# Fitting a nanobody to an SCP2 domain

A tyrosine in one of the target's loops offers a binder both an aromatic ring to lean on and a hydroxyl for hydrogen bonding. Around it lie hydrophobic helix surfaces and a few charged side chains. The target is an SCP2 domain-containing protein from Pseudomonadota, and the binder is a nanobody.

Target sequence: MKLAFASAAWVDEARRVLEDLVSTRGEAGRKFSVCERFTTAPTDVAPSGTAAWHFRIDGKSVTVGAGEIGDADVQITADYRATLPAARLVYTREILAARATQRAAAPPPGIKGDMTKAPPYLVELHNRLALVTV

Starting nanobody: QVQLQESGGGLVQAGGSLRLSCAASGTTFSIFVMGWYRQAPGKERELVAGIFFGGSTVYADSVKSRFTISRDNAKNTVYLQMNSLKPEDTAVYYCAADLFWGGGYLYWGQGTQVTVSS

Folding the sequences together gives this model.
């Protein structure tokens, strides 16, 4: 089953994956929260043109929701259409090889906040979602 | 802002060894897939080795068994151990940090020259 990137159904799947990851790999005392905004989203994904979602990790617990929150540790803004190809790719040797000739022409995504407390299992969240994202 | 600084390059005889280091500032490696790339004169830049968060690694066929990528998250540093060097390994070596968030952005170091004499 394929889920439109950053849609409500996609956020529900992200919740399921995060609950699994933090319950099995979460660490007591670790707190970390993220809010992501994707601008220029299709209107059938986000009528306002911005798709947003967030999560808050607290040890082996997590809460996940659609929409923005103002107090996340990290705030990320990126273009929906520019993000979609990467959101659909599992990180493998092949993507790393393709990076060798990728131009670094675009500015980095708008990241505000402190990434130093990010749990390492978040790349697994990305890869699991990539398998079901359209 | 993420900044990457390579070091450890230089001139070495064929059969010799070098260890490259890449130190990051402005972030930690915990959310990056790290890679070493190289560009020989007149050639396109190519993947040499990559290391993922759980420690799994990938290598170009031309360097497999001779090169080892590793990282030390406490020192925010990634390494490339290069053994049994050959003249065809001569290149500028680049460290890269692949951030999967927000569309997948790739940060590059400035490069370090490795020259292998025959």
């Amino acid at each position: 089953m394929k889920l439109a990137f950053a849609s409500a159904a996609w956020v529900d799947e992200a919740r399921r994956v995060l609950e699994d990851l933090v319950s099995t790999r979460g660490e007591a005392g670790r707190k970390f929260s993220v809010c992501e905004r994707f601008t220029t989203a299709p209107t059938d994904v986000a009528p306002s043109g911005t798709a947003a979602w967030h999560f808050r990790i607290d040890g082996k617990s997590v809460t996940v929701g659609a929409g923005e929150i103002g107090d996340a540790d990290v705030q990320i803004t990126a273009d929906y259409r520019a993000t979609l190809p990467a959101a659909r790719l599992v990180y493998t040797r092949e993507i790393l090889a393709a990076r060798a000739t990728q131009r670094a022409a675009a500015p980095p995504p708008g990241i505000k906040g402190d990434m130093t407390k990010a749990p390492p299992y978040l790349v697994e969240l990305h890869n699991r979602l990539a398998l079901v994202t359209v | 802002q993420v900044q990457l600084q390579e070091s450890g390059g230089g001139l070495v005889q064929a059969g010799g060894s070098l260890r490259l280091s890449c130190a990051a500032s402005g972030t930690t490696f915990s959310i990056f897939v790290m890679g070493w790339y190289r560009q020989a004169p007149g050639k396109e830049r190519e993947l040499v080795a990559g290391i993922f968060f759980g420690g799994s690694t990938v290598y170009a066929d031309s360097v497999k068994s001779r090169f080892t990528i590793s990282r030390d998250n406490a020192k925010n540093t990634v390494y490339l151990q290069m053994n049994s060097l050959k003249p065809e390994d001569t290149a500028v070596y680049y460290c890269a940090a692949d951030l999967f968030w927000g569309g997948g952005y790739l940060y590059w170091g400035q490069g370090t020259q490795v020259t292998v004499s025959s």

That tyrosine is target Y91, met at the start by the binder's CDR2 and CDR3 loops. Numbering is sequential along each chain and follows no antibody scheme. All effects on binding are estimated from computed structures, and none has been tested experimentally.

## L106->V

Binder L106, in CDR3, rests against target R99. What does a shorter hydrophobic side chain do here?

Result: The mutant ranks about the same, and the starting design stays. Valine still reaches target R99, so leucine's extra carbon seems to add little.

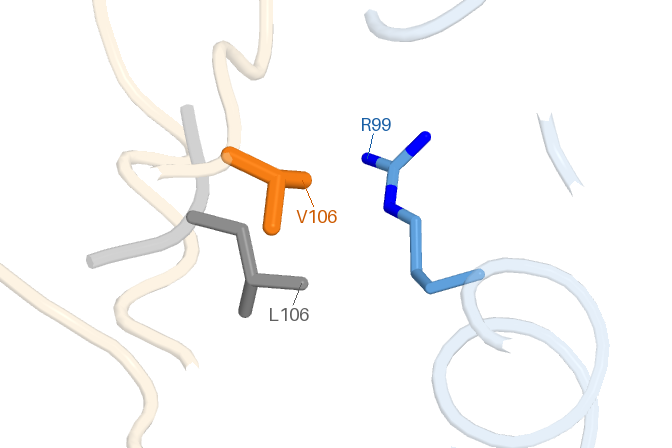
L106->V beside target R99, with the old side chain gray, the new one orange and the target's residues blue. In every panel, a dashed line is a polar contact in that particular model; the description keeps to bonds found in a majority of the models.

## S30->I/V33->L/W101->R/Y105->V

In CDR1, S30 has no steady partner and V33 touches target L96. In CDR3, W101 meets target V34, E36, F55, I76 and L122, while Y105 lies along target A106 to P109. How does this combination fare?

Result: It ranks better and becomes the best design so far. In a shifted pose, R101 forms a salt bridge with target E36 and contacts target F5, F38, I76 and P109. I30 reaches target I111, L33 keeps target L96, and V105 meets target Q102 and A104. Arginine plausibly suits a greasy patch containing an acid, though no mutation can be credited alone.

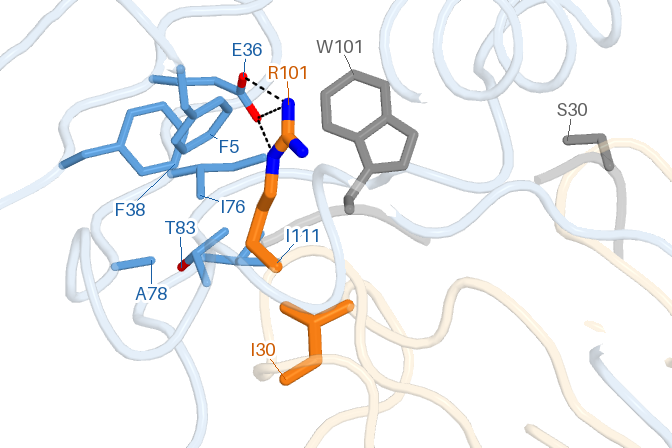
W101->R and S30->I, with target residues including E36, F38, I76 and I111.

## I30->T

Binder I30 sits against target I111. Does a smaller, more polar threonine make a difference?

Result: Computed binding is essentially unchanged, and isoleucine stays. Threonine, also branched, keeps the contact with target I111. Binder L106 and Y107 let go of target A104 at no evident cost.

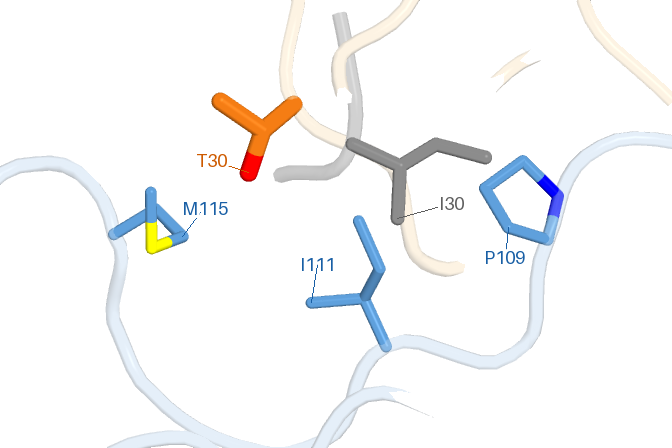
I30->T near target P109, I111 and M115.

## I30->E/F52->H/F100->L/G102->R

Binder I30 touches target I111, and F52 in CDR2 touches target Y91 and V123. In CDR3, F100 meets target I76 and G102 grazes target A106 and P109. What follows from adding two charges and replacing both phenylalanines?

Result: The mutant ranks far worse and is dropped. It has no reliable modeled pose, so the idea that charges disrupt hydrophobic packing remains a guess.

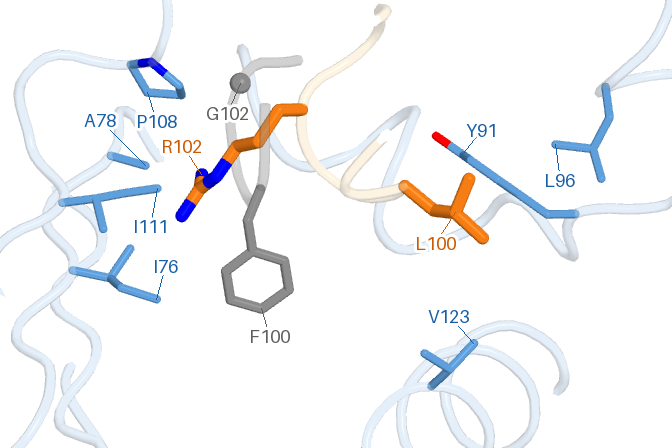
G102->R and F100->L, with target residues including I76, Y91, P108 and I111.

## F29->V/R101->Y/G104->R

F29 in CDR1 leans on target I111, binder R101 pairs with target E36, and G104 in CDR3 makes backbone hydrogen bonds to target R99 and Q102. Where do these substitutions leave the design?

Result: It comes out far behind in the prediction, with no dependable pose, and is discarded. Tyrosine cannot form the salt bridge, and arginine may crowd the space around binder position 104.

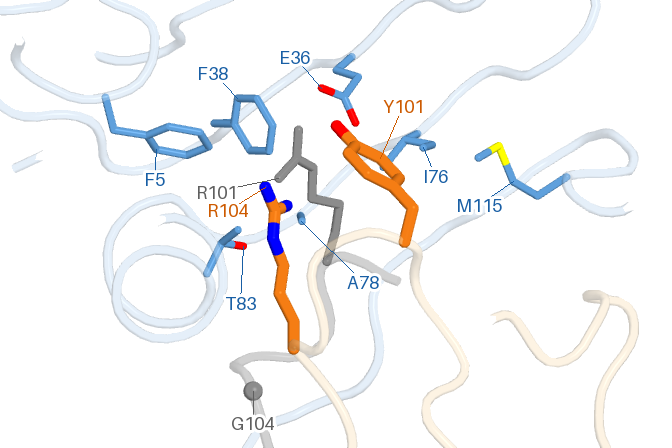
R101->Y and G104->R laid onto the earlier pose, near target E36, F38, I76 and M115.

## I30->V/Y59->W/R101->M

Binder I30 contacts target I111, Y59 in CDR2 skims target R93, and R101 bridges to target E36. Can an uncharged chain stand in for arginine in this company?

Result: Computed binding goes down, and nothing is kept. M101 touches target E36 without pairing charges, a likely cost. V30 moves to target M115 and T116, while W59 still only skims target R93.

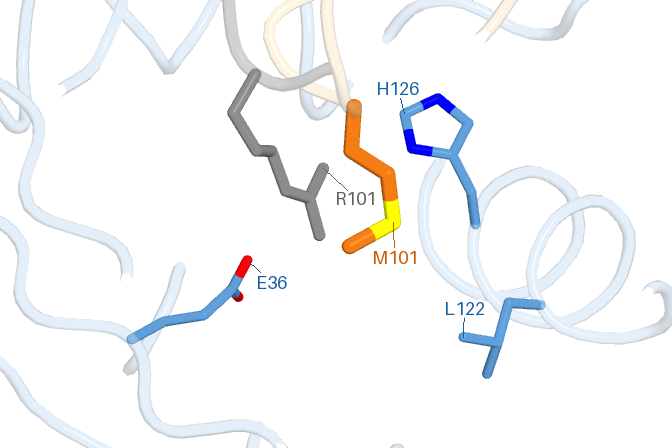
R101->M near target E36, L122 and H126, with the old binder laid onto the new pose.

## G54->T/V58->Y/L106->D

In CDR2, G54 just reaches target P120, as V58 does target R93 and L96. Binder L106 contacts target R99 and shares a backbone hydrogen bond with target A104. How do a bulkier CDR2 and an added acid fare?

Result: The mutant ranks worse and is set aside. T54 settles on target P120, Y58 hydrogen-bonds to the backbone of target Y91, and D106 meets target P108. However, L33 leaves target L96, and binder D98 and G104 lose hydrogen bonds to target Y91 and Q102, respectively. Those losses may outweigh the gains.

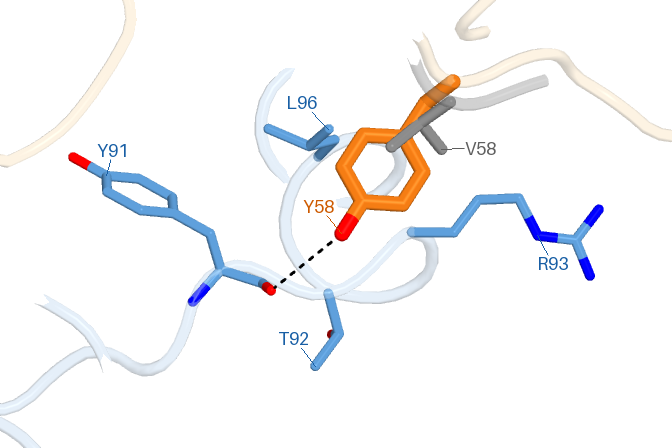
V58->Y beside target Y91, T92, R93 and L96.

## F32->V/Y59->W/F100->N/G104->I

F32 in CDR1 covers target Y91 and V123, and Y59 brushes target R93. Binder F100 contacts target I76, and the G104 backbone bonds to target R99 and Q102. What happens when two positions shrink and two grow?

Result: The change is computed to be strongly unfavorable and is not kept. No trustworthy pose emerges, but lost aromatic packing and a constrained CDR3 are both possible causes.

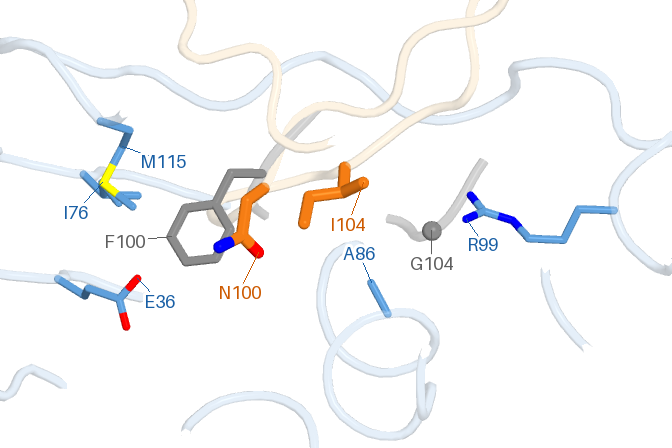
G104->I and F100->N laid onto the earlier pose, near target I76, A86, R99 and M115.

## L33->S/F52->H/F100->L

Binder L33 touches target L96, F52 touches target Y91 and V123, and F100 touches target I76. How do smaller or more polar replacements compare?

Result: They come out behind in the prediction and are dropped. S33 meets target Y91, H52 keeps the old partners, and L100 contacts target I76 and M115. The contacts alone do not explain the decline, though polar groups may suit these surfaces less well.

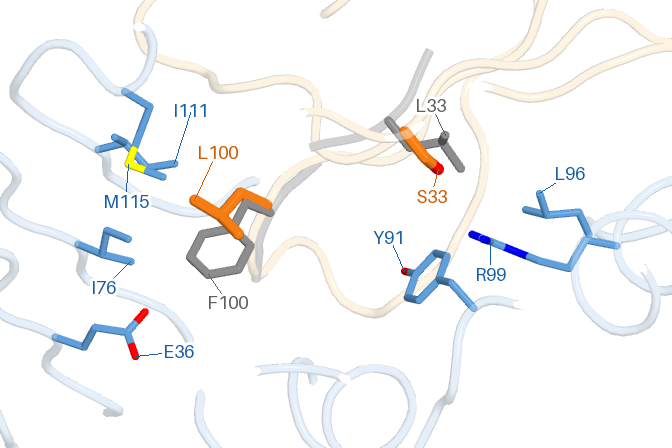
F100->L and L33->S, with target residues including I76, Y91, L96 and M115.

## F29->S/D98->G/R101->L

Binder F29 rests on target I111. In CDR3, D98 hydrogen-bonds to target Y91 and pairs with target R99, while R101 pairs with target E36. What is the effect of removing the ring and both charges?

Result: Computed binding goes down steeply, and the mutant is discarded. Its pose is uncertain, but neither salt bridge is chemically possible now, which probably contributes.

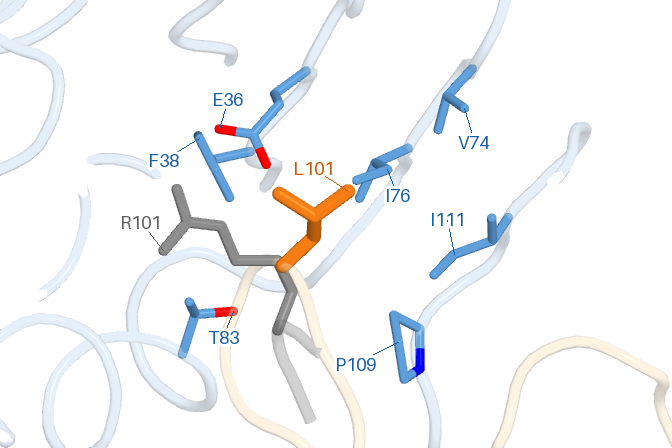
R101->L laid onto the earlier pose, near target E36, F38, I76 and I111.

## F29->S/D98->R/G104->S/V105->T

Binder F29 meets target I111, and D98 holds target Y91 and R99. G104 bonds to target R99 and Q102, and V105 touches target Q102 and A104. How does a charge reversal with three new hydroxyls rank?

Result: It ranks worse, so the best design so far stands. The pose shifts, with R98 against target I95, T105 against target A105, and both serines making only glancing contact. Repulsion between binder R98 and target R99 could drive the rearrangement.

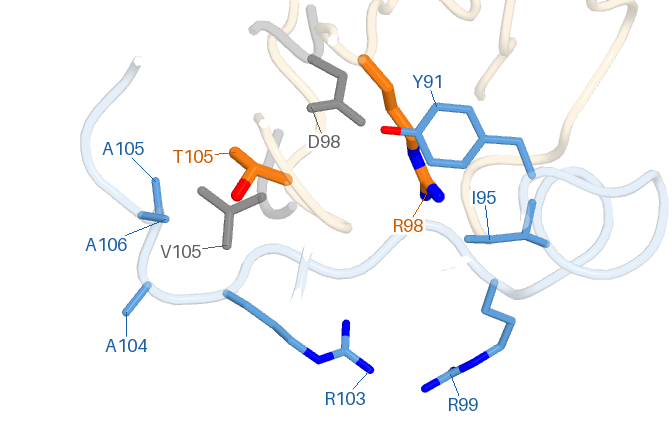
V105->T and D98->R, with target residues including Y91, I95, R99 and A105.

## F29->S/F100->N/R101->Y/G104->D

Binder F29 and F100 contact target I111 and I76, respectively. R101 pairs with target E36, and G104 bonds to target R99 and Q102. Can the replacements find partners of their own?

Result: The mutant falls far behind in the prediction and is not kept. N100 reaches target P109, but the other new residues hardly engage. Losing the salt bridge and the glycine's hydrogen bonds is a plausible cause.

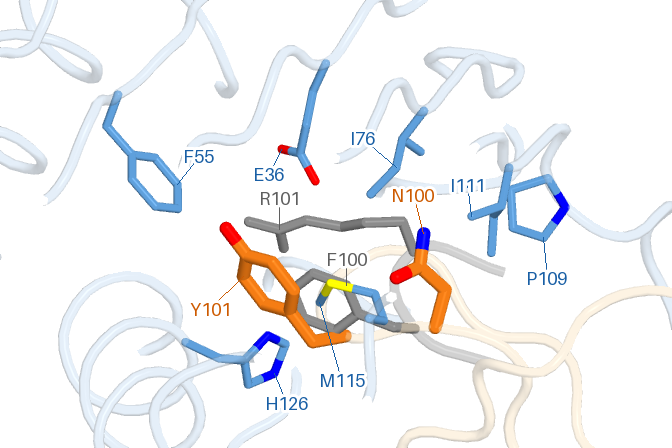
R101->Y and F100->N near target E36, I76, P109 and H126, with the old binder laid onto the new pose.

## R101->S/L106->E

Binder R101 pairs with target E36 amid hydrophobic residues, and L106 contacts target R99 and A104. What does a more negative CDR3 do?

Result: This pair ranks far worse and is dropped, with no credible pose to inspect. Serine lacks arginine's reach and charge, a likely penalty that cannot be separated from the glutamate's effect.

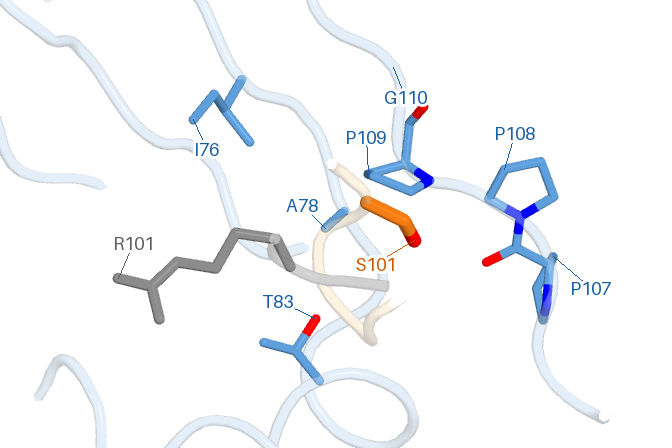
R101->S laid onto the earlier pose, near target I76, T83 and P107 to G110.

## D98->S

Binder D98 lies against target Y91, hydrogen-bonds to it and forms a salt bridge with target R99. Will a neutral hydroxyl serve?

Result: The mutation is computed to be unfavorable, and aspartate stays. S98 only grazes target Y91, F52 loses target V123, and G104 loses its bond to target Q102. This single mutation isolates the aspartate's value and suggests that it also steadies other contacts.

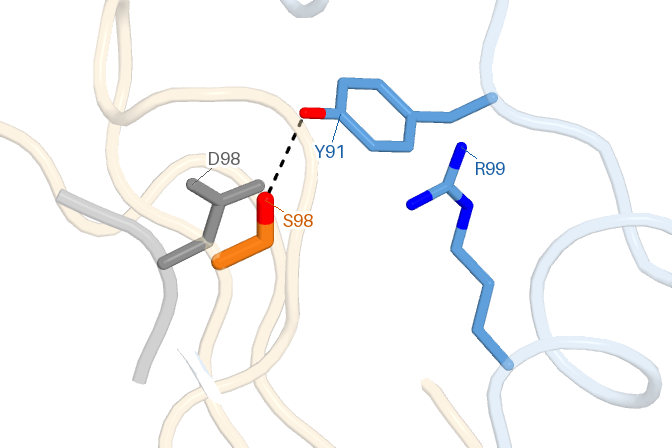
D98->S beside target Y91 and R99.

## V58->I

Binder V58 makes only slight contact with target R93 and L96. What does one more carbon do?

Result: Computed binding goes up, making this the best design so far. I58 now rests against target R93, probably using its added length to reach the nonpolar stem of that arginine.

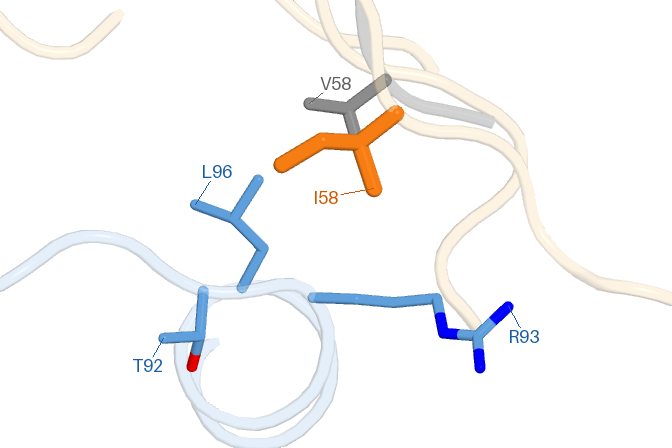
V58->I beside target T92, R93 and L96.

## T28->I/L33->Q/G104->Y/Y107->L

In CDR1, T28 brushes target G113 and L33 contacts target Y91 and L96. In CDR3, G104 bonds to target R99 and Q102, and Y107 to the backbone of target A106. How does this set compare?

Result: It ranks far worse and is discarded. Without a reliable pose the cause is unclear, although every mutant replacing binder G104 has lost ground, hinting that a side chain fits poorly there.

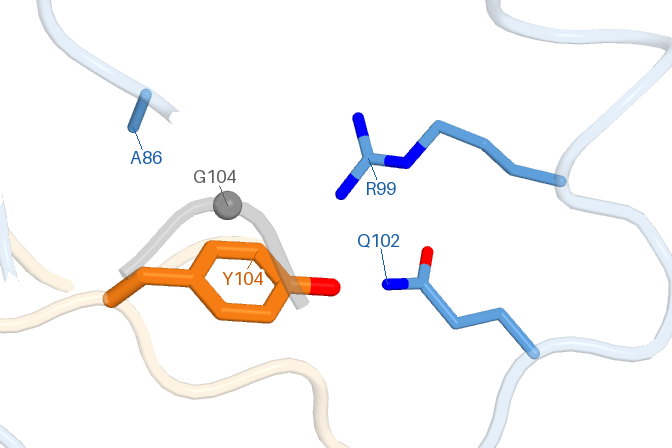
G104->Y laid onto the earlier pose, near target A86, R99 and Q102.

## F29->M/G54->N

In the best design so far, binder F29 only grazes target I111, as G54 does target P120. What do a flexible hydrophobic chain and a small amide bring?

Result: The mutant comes out ahead in the prediction and is carried forward. M29 lies against target V74, I111, K112, G113 and M115, while N54 contacts target P120 and hydrogen-bonds to its backbone. Methionine may follow this surface better than a rigid ring, but either mutation could supply the gain.

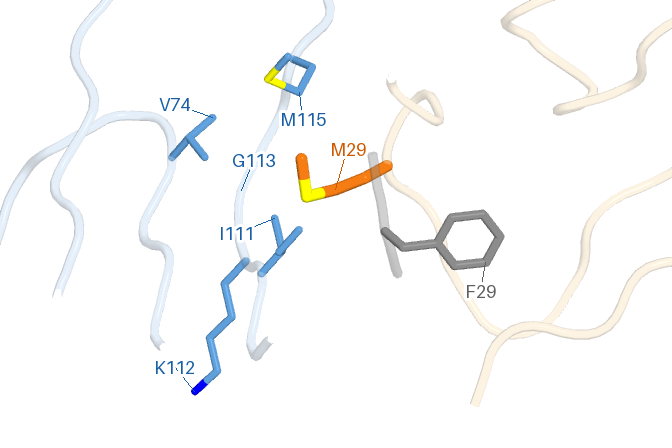
F29->M near target V74, I111, K112, G113 and M115, with the old binder laid onto the new pose.

## F32->W/V105->Y/L106->D

Binder F32 covers target Y91 and V123, V105 now touches target A106, and L106 rests on target R99. How do two larger aromatics and an acid fare?

Result: The combination is computed to be favorable and is kept. W32 hydrogen-bonds to target Y91 and spreads across target L122, V123 and H126. Y105 takes over the packing on target R99 and makes a backbone hydrogen bond to target Q102, while D106 meets target P108. Tryptophan's broad ring and NH plausibly help. L106->D also appeared in a mutant that ranked worse, so its own effect is unknown.

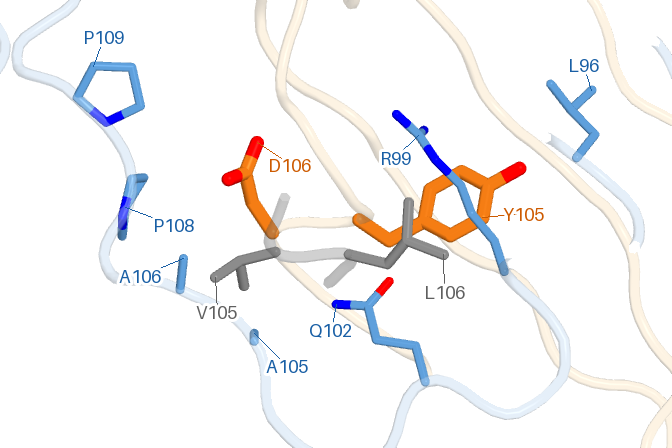
V105->Y and L106->D near target R99, Q102, A106 and P108, with the old binder laid onto the new pose.

## What the target wants

The overall best design carries F29->M/S30->I/F32->W/V33->L/G54->N/V58->I/W101->R/L106->D, with position 105 back to tyrosine. It ranks far better than the start, and its interface is predicted with confidence.

Final nanobody: QVQLQESGGGLVQAGGSLRLSCAASGTTMIIWLMGWYRQAPGKERELVAGIFFNGSTIYADSVKSRFTISRDNAKNTVYLQMNSLKPEDTAVYYCAADLFRGGGYDYWGQGTQVTVSS

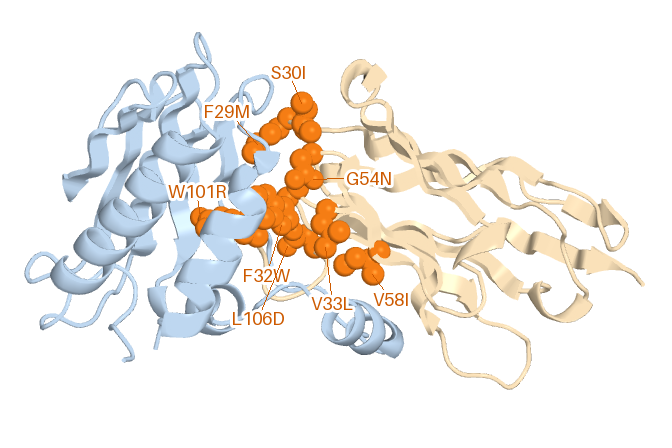
The final complex, with the target pale blue, the binder pale orange and side chains that differ from the start as orange spheres.

The predictions favor two complementary charges in CDR3: an aspartate at 98 for target Y91 and R99, and an arginine at 101 for target E36. A single mutation supports the aspartate, whereas the case for arginine rests on combinations.

Around these, they favor aromatics at binder 32, 52 and 53 over the surface containing target Y91, L122 and V123, and at binder 100 against target I76. Methionine at binder 29 suits target I111 and M115, leucine at 33 suits target L96, and isoleucine at 58 suits target R93. Asparagine at 54 can bond to the backbone of target P120, while position 30 accepts isoleucine or threonine. The unchanged framework also takes part, with binder Y37, R45 and L47 along target L96 to Q102, and D61 paired with target R93.

The predictions argue against removing either of those CDR3 charges and, on evidence from combined mutations only, against replacing binder G104 or making binder 33, 52 and 100 smaller or more polar. They favor new contacts that leave the bonds to target E36, Y91 and R99 in place.